The target is a heavy metal transporter from Actinomycetota, possibly just one domain of it: MSEQQWSATGLTCGHCSQSVTKNLSALAGVTSVNIDVKPDEASHITTIADRDLSADEVFGALRASGNYVLVR

The starting binder is a nanobody, numbered sequentially rather than by an antibody scheme: EVQLVESGGGLVQPGRSLTLSCAASGFTSGKWLMTWYRQAPGKQRELVAFIIGASIVSADSVKGRFTISRDNAKNSIYLQMNSLRPEDTALYYCAAVRRNYDDDDDLEDYWGQGTQVTVSS

Structure prediction before any mutation:
């Protein structure tokens, strides 16, 4: 299992995290998604998957959920 | 100037197939996030599939039936839709977003006008 940490801005509420969780879970091999939503700063996203996820696919899943920005 | 033009929609019977095309101009689509969305009347817009770099993702509702692909020579993406069902009836449109990992949250989305797909016997 691969555990990765991501940071994203723009998430503001629980509805945001449900959408993001749904779309991140659609990525192949993802088994768990946890989001620590921080409305006024970058939120922390933890993914657990059976492979390393690329920043590109994570960005795609975030953008499909809303106007969220992956931060390095 | 970025433009996206969809084509390939139409009226088809259940169980049949269609291929949608999204022709891009004004940018090289292979480096951008390219997404197919659909929206049925009275429903919220729904993700269908996206492609970015080598990564392809399809929504669970269409997984195994719809496939997104890219032809870099034509600067186009496609949606192959197989085993169509009446619930797939919607306006299908493509969107493009430049990949950007900085703090600027004013990323600009580009949208096509859409192509109607109607699945009815």
């Amino acid at each position: 299992m691969s555990e990765q940490q991501w940071s994203a801005t723009g998430l503001t509420c629980g509805h945001c995290s449900q959408s993001v969780t749904k779309n991140l879970s659609a990525l192949a091999g993802v088994t768990s998604v946890n989001i620590d939503v921080k409305p006024d700063e970058a939120s922390h996203i933890t993914t657990i998957a059976d492979r390393d996820l690329s920043a590109d696919e994570v960005f795609g899943a975030l953008r499909a959920s809303g106007n969220y920005v992956l931060v390095r | 100037e970025v433009q996206l033009v969809e084509s390939g929609g139409g009226l088809v019977q259940p169980g049949r197939s269609l291929t949608l095309s999204c022709a891009a101009s004004g940018f090289t689509s292979g480096k951008w996030l390219m997404t197919w969305y659909r929206q049925a009347p009275g429903k919220q817009r729904e993700l269908v599939a996206f492609i970015i770099g080598a990564s392809i993702v399809s929504a669970d509702s269409v997984k195994g039936r719809f496939t997104i692909s890219r032809d870099n020579a034509k600067n186009s993406i496609y949606l192959q839709m197989n085993s169509l069902r009446p619930e797939d009836t919607a306006l299908y449109y493509c969107a493009a977003v430049r990949r950007n990992y900085d703090d600027d949250d004013d990323l600009e989305d580009y949208w096509g006008q859409g192509t109607q797909v109607t699945v009815s016997s």

The site centers on a target helix carrying acidic D56 and E57, aromatic F59, small G60, A61 and A64, and basic R63. The target's A26 and L27 lie to one side, and its L70 and R72 to the other. All structures and binding effects here are computed, and only experiments could confirm them.

The first variant is R99V, in CDR3, where the arginine lies against target F59 and forms a salt bridge with D56. Predicted affinity rises sharply, and the substitution is carried forward. V99 keeps the F59 contact, while the binder's K31 takes over the salt bridge. A hydrophobic side chain probably suits the surroundings of F59 better than a charged one.

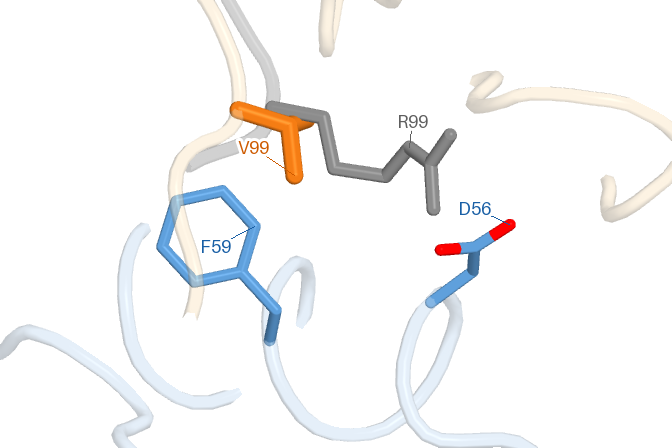
R99V beside target D56 and F59, with the old side chain gray, the new one orange and target residues blue. Dashes in these pictures mark polar contacts in a single prediction; the text goes by what most predictions agree on, which may be fewer bonds.

D105Y replaces a CDR3 aspartate that only grazes target V69. The computed effect on binding is about nil, so D105 stays. The tyrosine finds no stable contact, which suggests that this position offers a ring little to rest on.

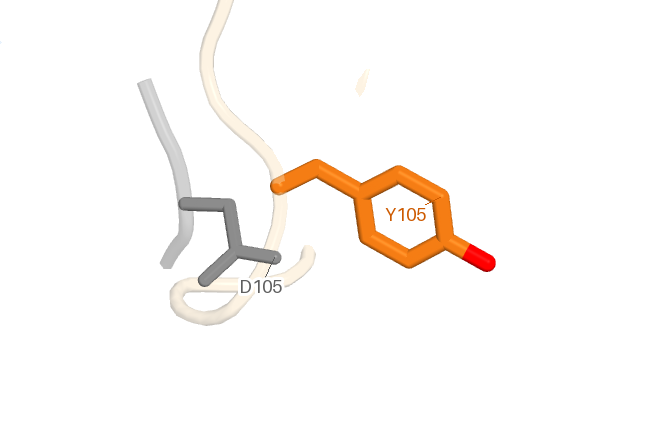
D105Y, with no target residue near enough to draw.

F50S and V97M come together. In CDR2, F50 covers target E57, G60 and A61, while V97 in CDR3 touches target F59. The calculation suggests far poorer binding than for the best design so far, and gives no reliable pose. Losing the ring may leave the helix uncovered, but the two substitutions cannot be judged separately.

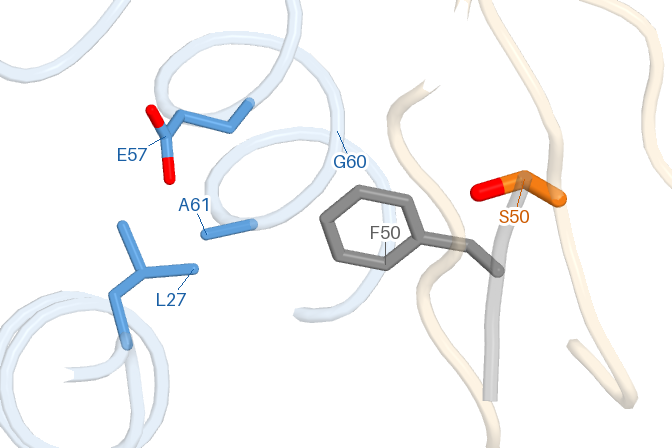
F50S with target L27, E57, G60 and A61.

V57T alters a CDR2 valine resting on target L27. According to the model, it probably boosts affinity, and it joins R99V in the best design so far. T57 touches both A26 and L27 of the target. Threonine keeps valine's branched shape but has a hydroxyl, which may suit a partly exposed edge.

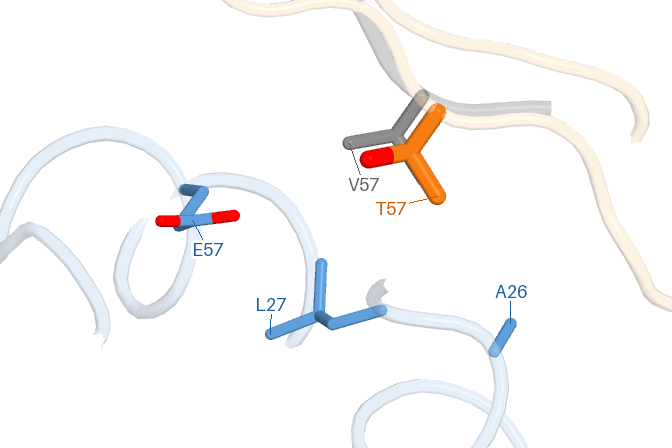
V57T with target A26, L27 and E57.

Y101F removes the hydroxyl from a CDR3 tyrosine that contacts target A55, F59, L70 and R72 and hydrogen-bonds to the side chain and backbone of D56. Predicted binding goes down. The ring still meets F59, L70 and R72, but the A55 contact, both D56 bonds and a backbone bond to R72 disappear. The hydroxyl probably helps anchor the loop in this design.

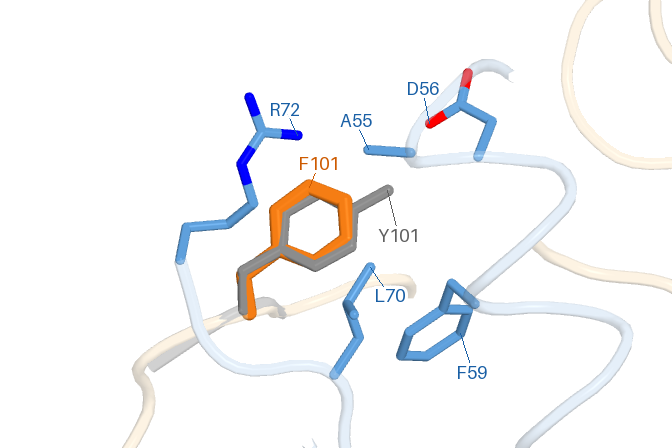
Y101F with target A55, D56, F59, L70 and R72.

L33V shortens a CDR1 leucine that spans target F59, G60 and R63. Modelling points to poorer binding. Valine no longer reaches R63, and the binder's F50 and V97 each lose a contact, so leucine's reach seems to support the packing around it.

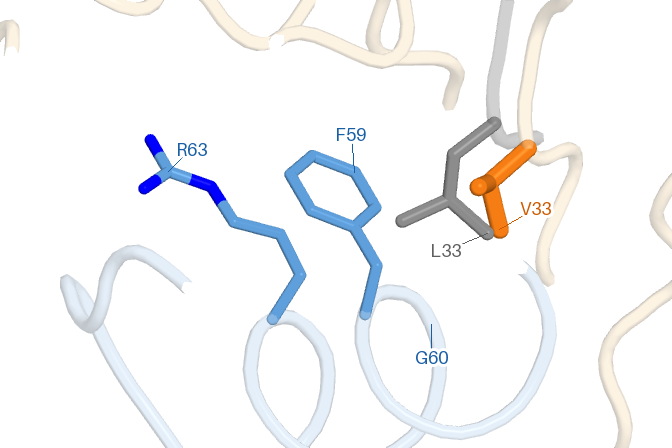
L33V with target F59, G60 and R63.

F50Y adds a hydroxyl to the ring lying over target E57, G60 and A61. The model expects much lower affinity. Tyrosine gains a hydrogen bond to the A61 backbone and touches A64, but leaves E57, while the binder's Y37, L47 and T57 lose contacts. Fitting the hydroxyl in probably displaces these neighbors, at a cost the new bond cannot repay.

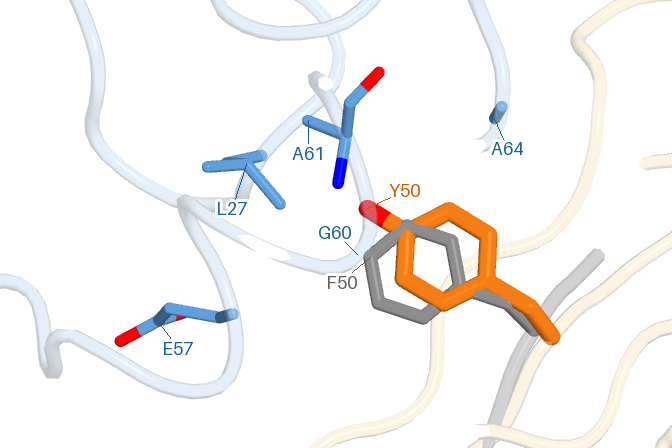
F50Y with target L27, E57, G60, A61 and A64.

S55V changes a CDR2 serine that lightly brushes target S54 and E57. The predicted direction for binding is downward. Valine does settle against E57, but a nonpolar group beside a carboxylate may be a poor trade for a small hydroxyl.

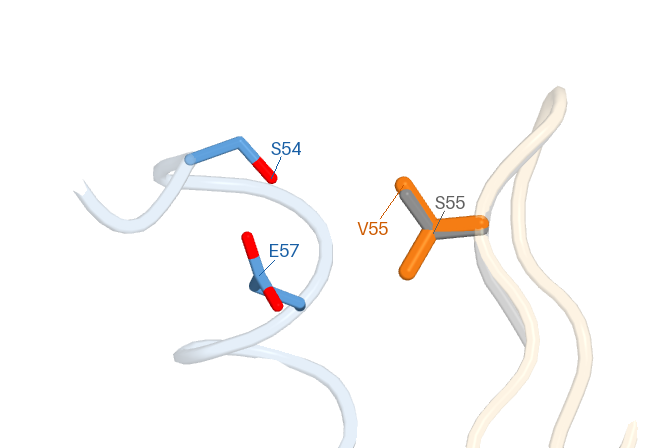
S55V with target S54 and E57.

The next variant pairs I52N and T57L in CDR2, where I52 leans on target D56 and T57 on target A26 and L27. The calculation indicates far poorer binding. No dependable pose emerges, so contacts cannot explain the loss or assign it to either substitution.

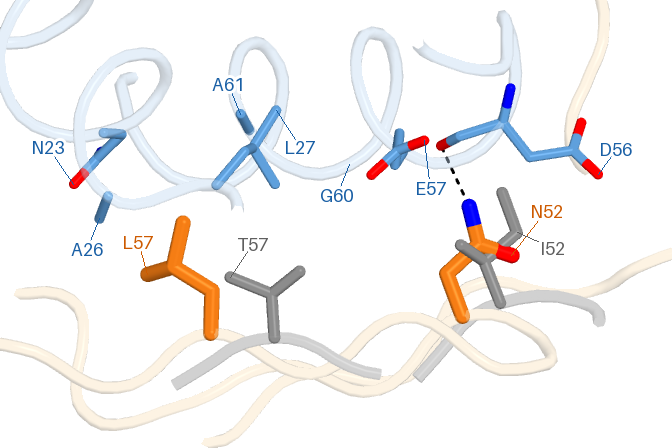
T57L and I52N with target N23, A26, L27, D56, E57, G60 and A61.

T57Q puts a longer polar residue in place of the threonine touching target A26 and L27. By the model's estimate, affinity falls. Glutamine keeps only L27, and the binder's L47 loses target N23, although CDR3 gains contacts elsewhere. A compact, branched residue seems to fit this edge better.

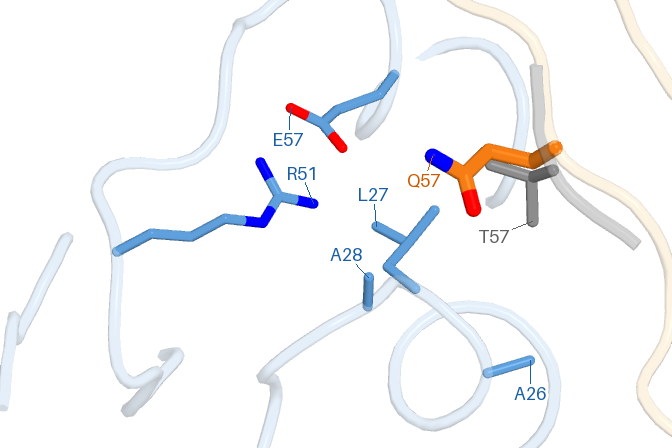
T57Q with target A26, L27, A28, R51 and E57.

F50Y returns alongside Y101L, changing both the ring over target G60 and A61 and the ring between target D56 and R72. Computed binding drops steeply, and the binder cannot be placed with confidence. F50Y alone is already very costly, so the leucine's share is unknown.

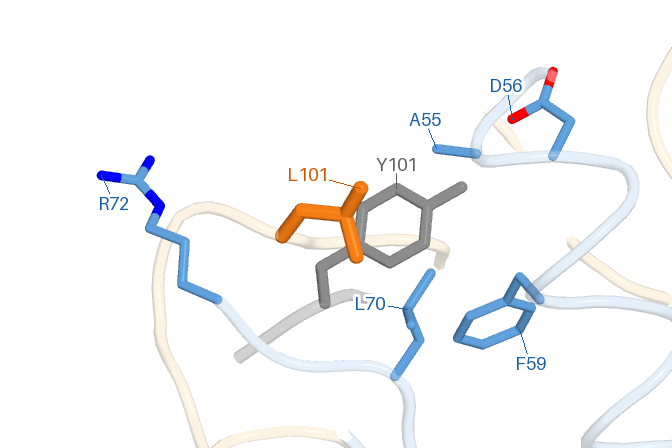
Y101L with target A55, D56, F59, L70 and R72.

V97I enlarges the valine on target F59 by one carbon. Modelling suggests weaker binding. Isoleucine also reaches target R63, but the binder's L107 moves off F59 and gains target N67, and its F50 loses target E57. The extra bulk may crowd a space that is already filled.

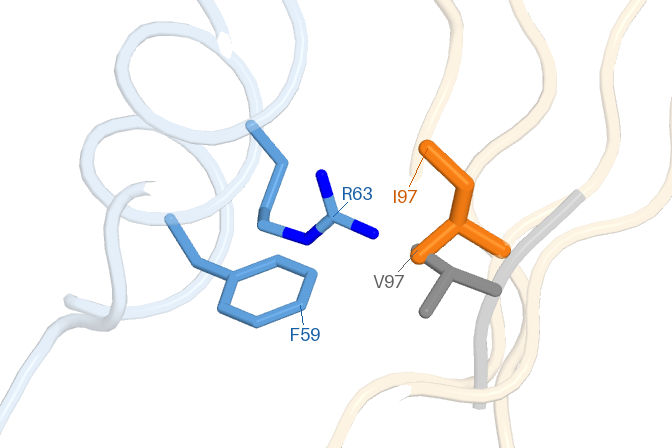
V97I with target F59 and R63.

K31H and V99W replace the CDR1 lysine paired with target D56 and the valine on target F59. The model predicts higher affinity, and both enter the best design so far. H31 hydrogen-bonds to D56, W99 spreads across target A55, F59 and L70, and the binder's D102 forms a salt bridge with target R72. Y101 gives up its D56 bonds and its F59 contact. Broader hydrophobic coverage may outweigh those losses, though this variant alone cannot divide the credit.

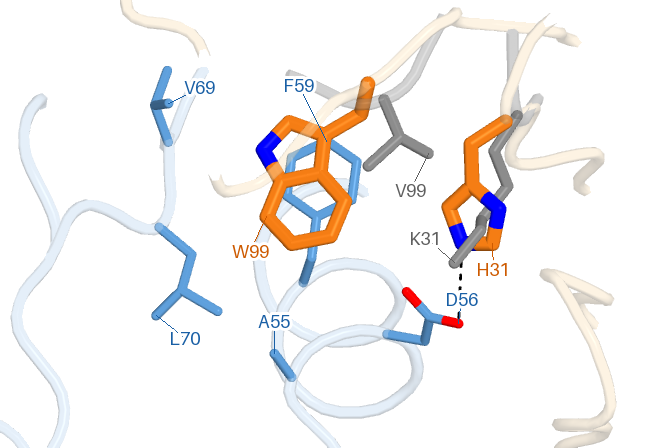
V99W and K31H with target A55, D56, F59, V69 and L70.

S55D replaces a serine that now hydrogen-bonds to target S54 and rests against E57. The predicted trend in binding is sharply downward. Aspartate keeps both contacts but brings a negative charge close to target D56 and E57, making repulsion the likely cause. The binder's D102 also loses its salt bridge.

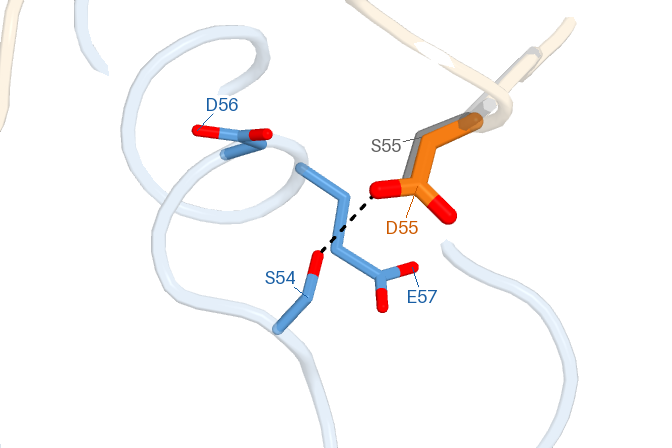
S55D with target S54, D56 and E57.

L33K puts a charge where leucine meets target F59, G60 and R63. The calculation suggests much poorer binding, with no trustworthy pose. Burying a lysine in a hydrophobic spot near an arginine is probably expensive.

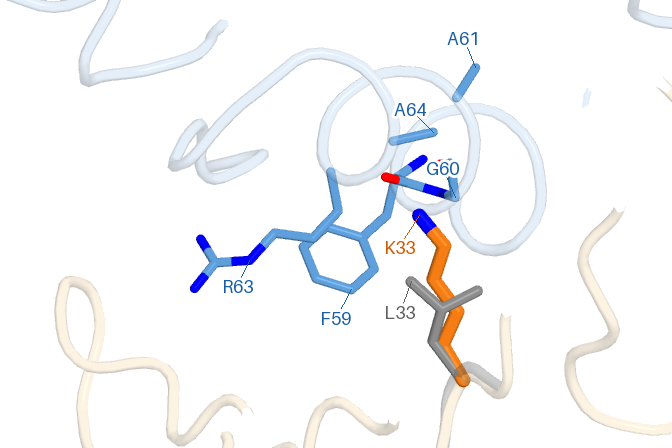
L33K, laid onto the earlier design's pose, with target F59, G60, A61, R63 and A64.

L33I swaps that same leucine for its isomer. Affinity is expected to fall greatly, and again the pose is uncertain. Isoleucine, like valine, branches close to the backbone, so the position appears to need leucine's shape as well as its hydrophobicity.

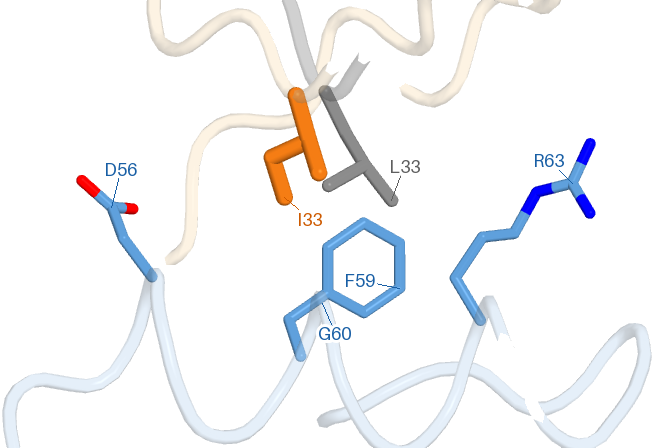
L33I with target D56, F59, G60 and R63.

I52R and V97Y enlarge residues that touch target D56 and F59, respectively. Computed binding moves downward. R52 forms a salt bridge with D56 and Y97 contacts target F59 and R63, but the pose shifts, taking H31 off D56 and L33 off target G60. Together, the larger side chains may gain their contacts at the expense of the existing fit.

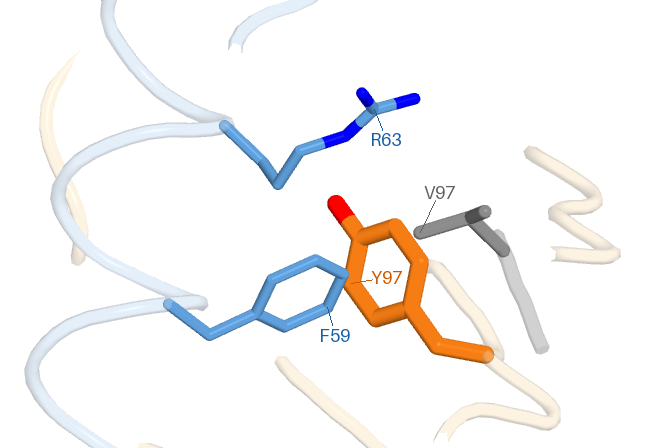
V97Y with target F59 and R63.

W99V restores valine in place of the tryptophan covering target A55, F59 and L70, leaving H31 unchanged. Modelling indicates far poorer binding. Valine reaches only F59 and the binder's D102 loses its salt bridge, even though Y101 recovers its bonds to target D56. This isolates the tryptophan and suggests that its broad ring drives the earlier paired gain.

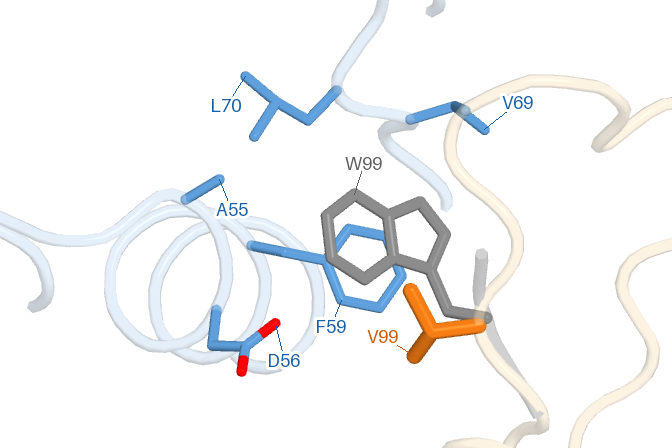
W99V with target A55, D56, F59, V69 and L70.

The best design overall carries K31H, V57T and R99W, has a confidently modelled interface, and is predicted to bind far better than the start: EVQLVESGGGLVQPGRSLTLSCAASGFTSGHWLMTWYRQAPGKQRELVAFIIGASITSADSVKGRFTISRDNAKNSIYLQMNSLRPEDTALYYCAAVRWNYDDDDDLEDYWGQGTQVTVSS

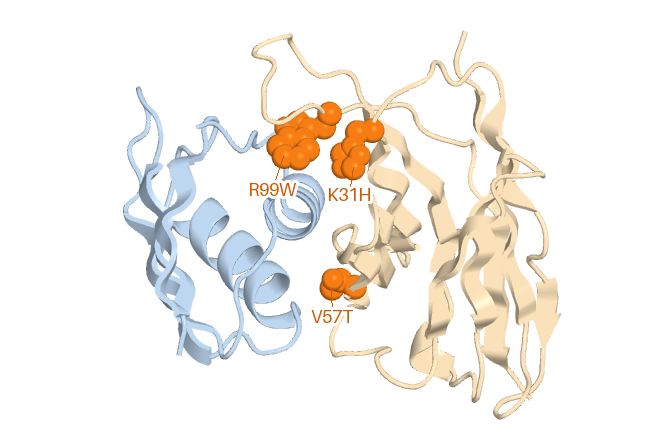
The final complex, with the target pale blue, the binder pale orange and the side chains changed by K31H, V57T and R99W as orange spheres.

The predictions favor a closely fitted hydrophobic cover for the target helix around F59, G60 and A61. On the binder, that means tryptophan at 99, leucine at 33, phenylalanine at 50 and a compact valine at 97. At the rim, they favor small hydroxyl-bearing residues, with serine at 55 and threonine at 57. Tyrosine is preferred to phenylalanine at 101, though that comparison precedes W99. The binder's D102 and D109 pair with target R72 and R63, and its H31 bonds to target D56, without evidence that histidine itself is an improvement.

The changes to avoid are a charge beside target F59, an acid near target D56 and E57, a hydroxyl on the binder's F50, and altered branching or extra bulk at binder positions 33 and 97. Against this target, a new contact tends to lower predicted affinity when it unsettles the packing over the middle of the helix.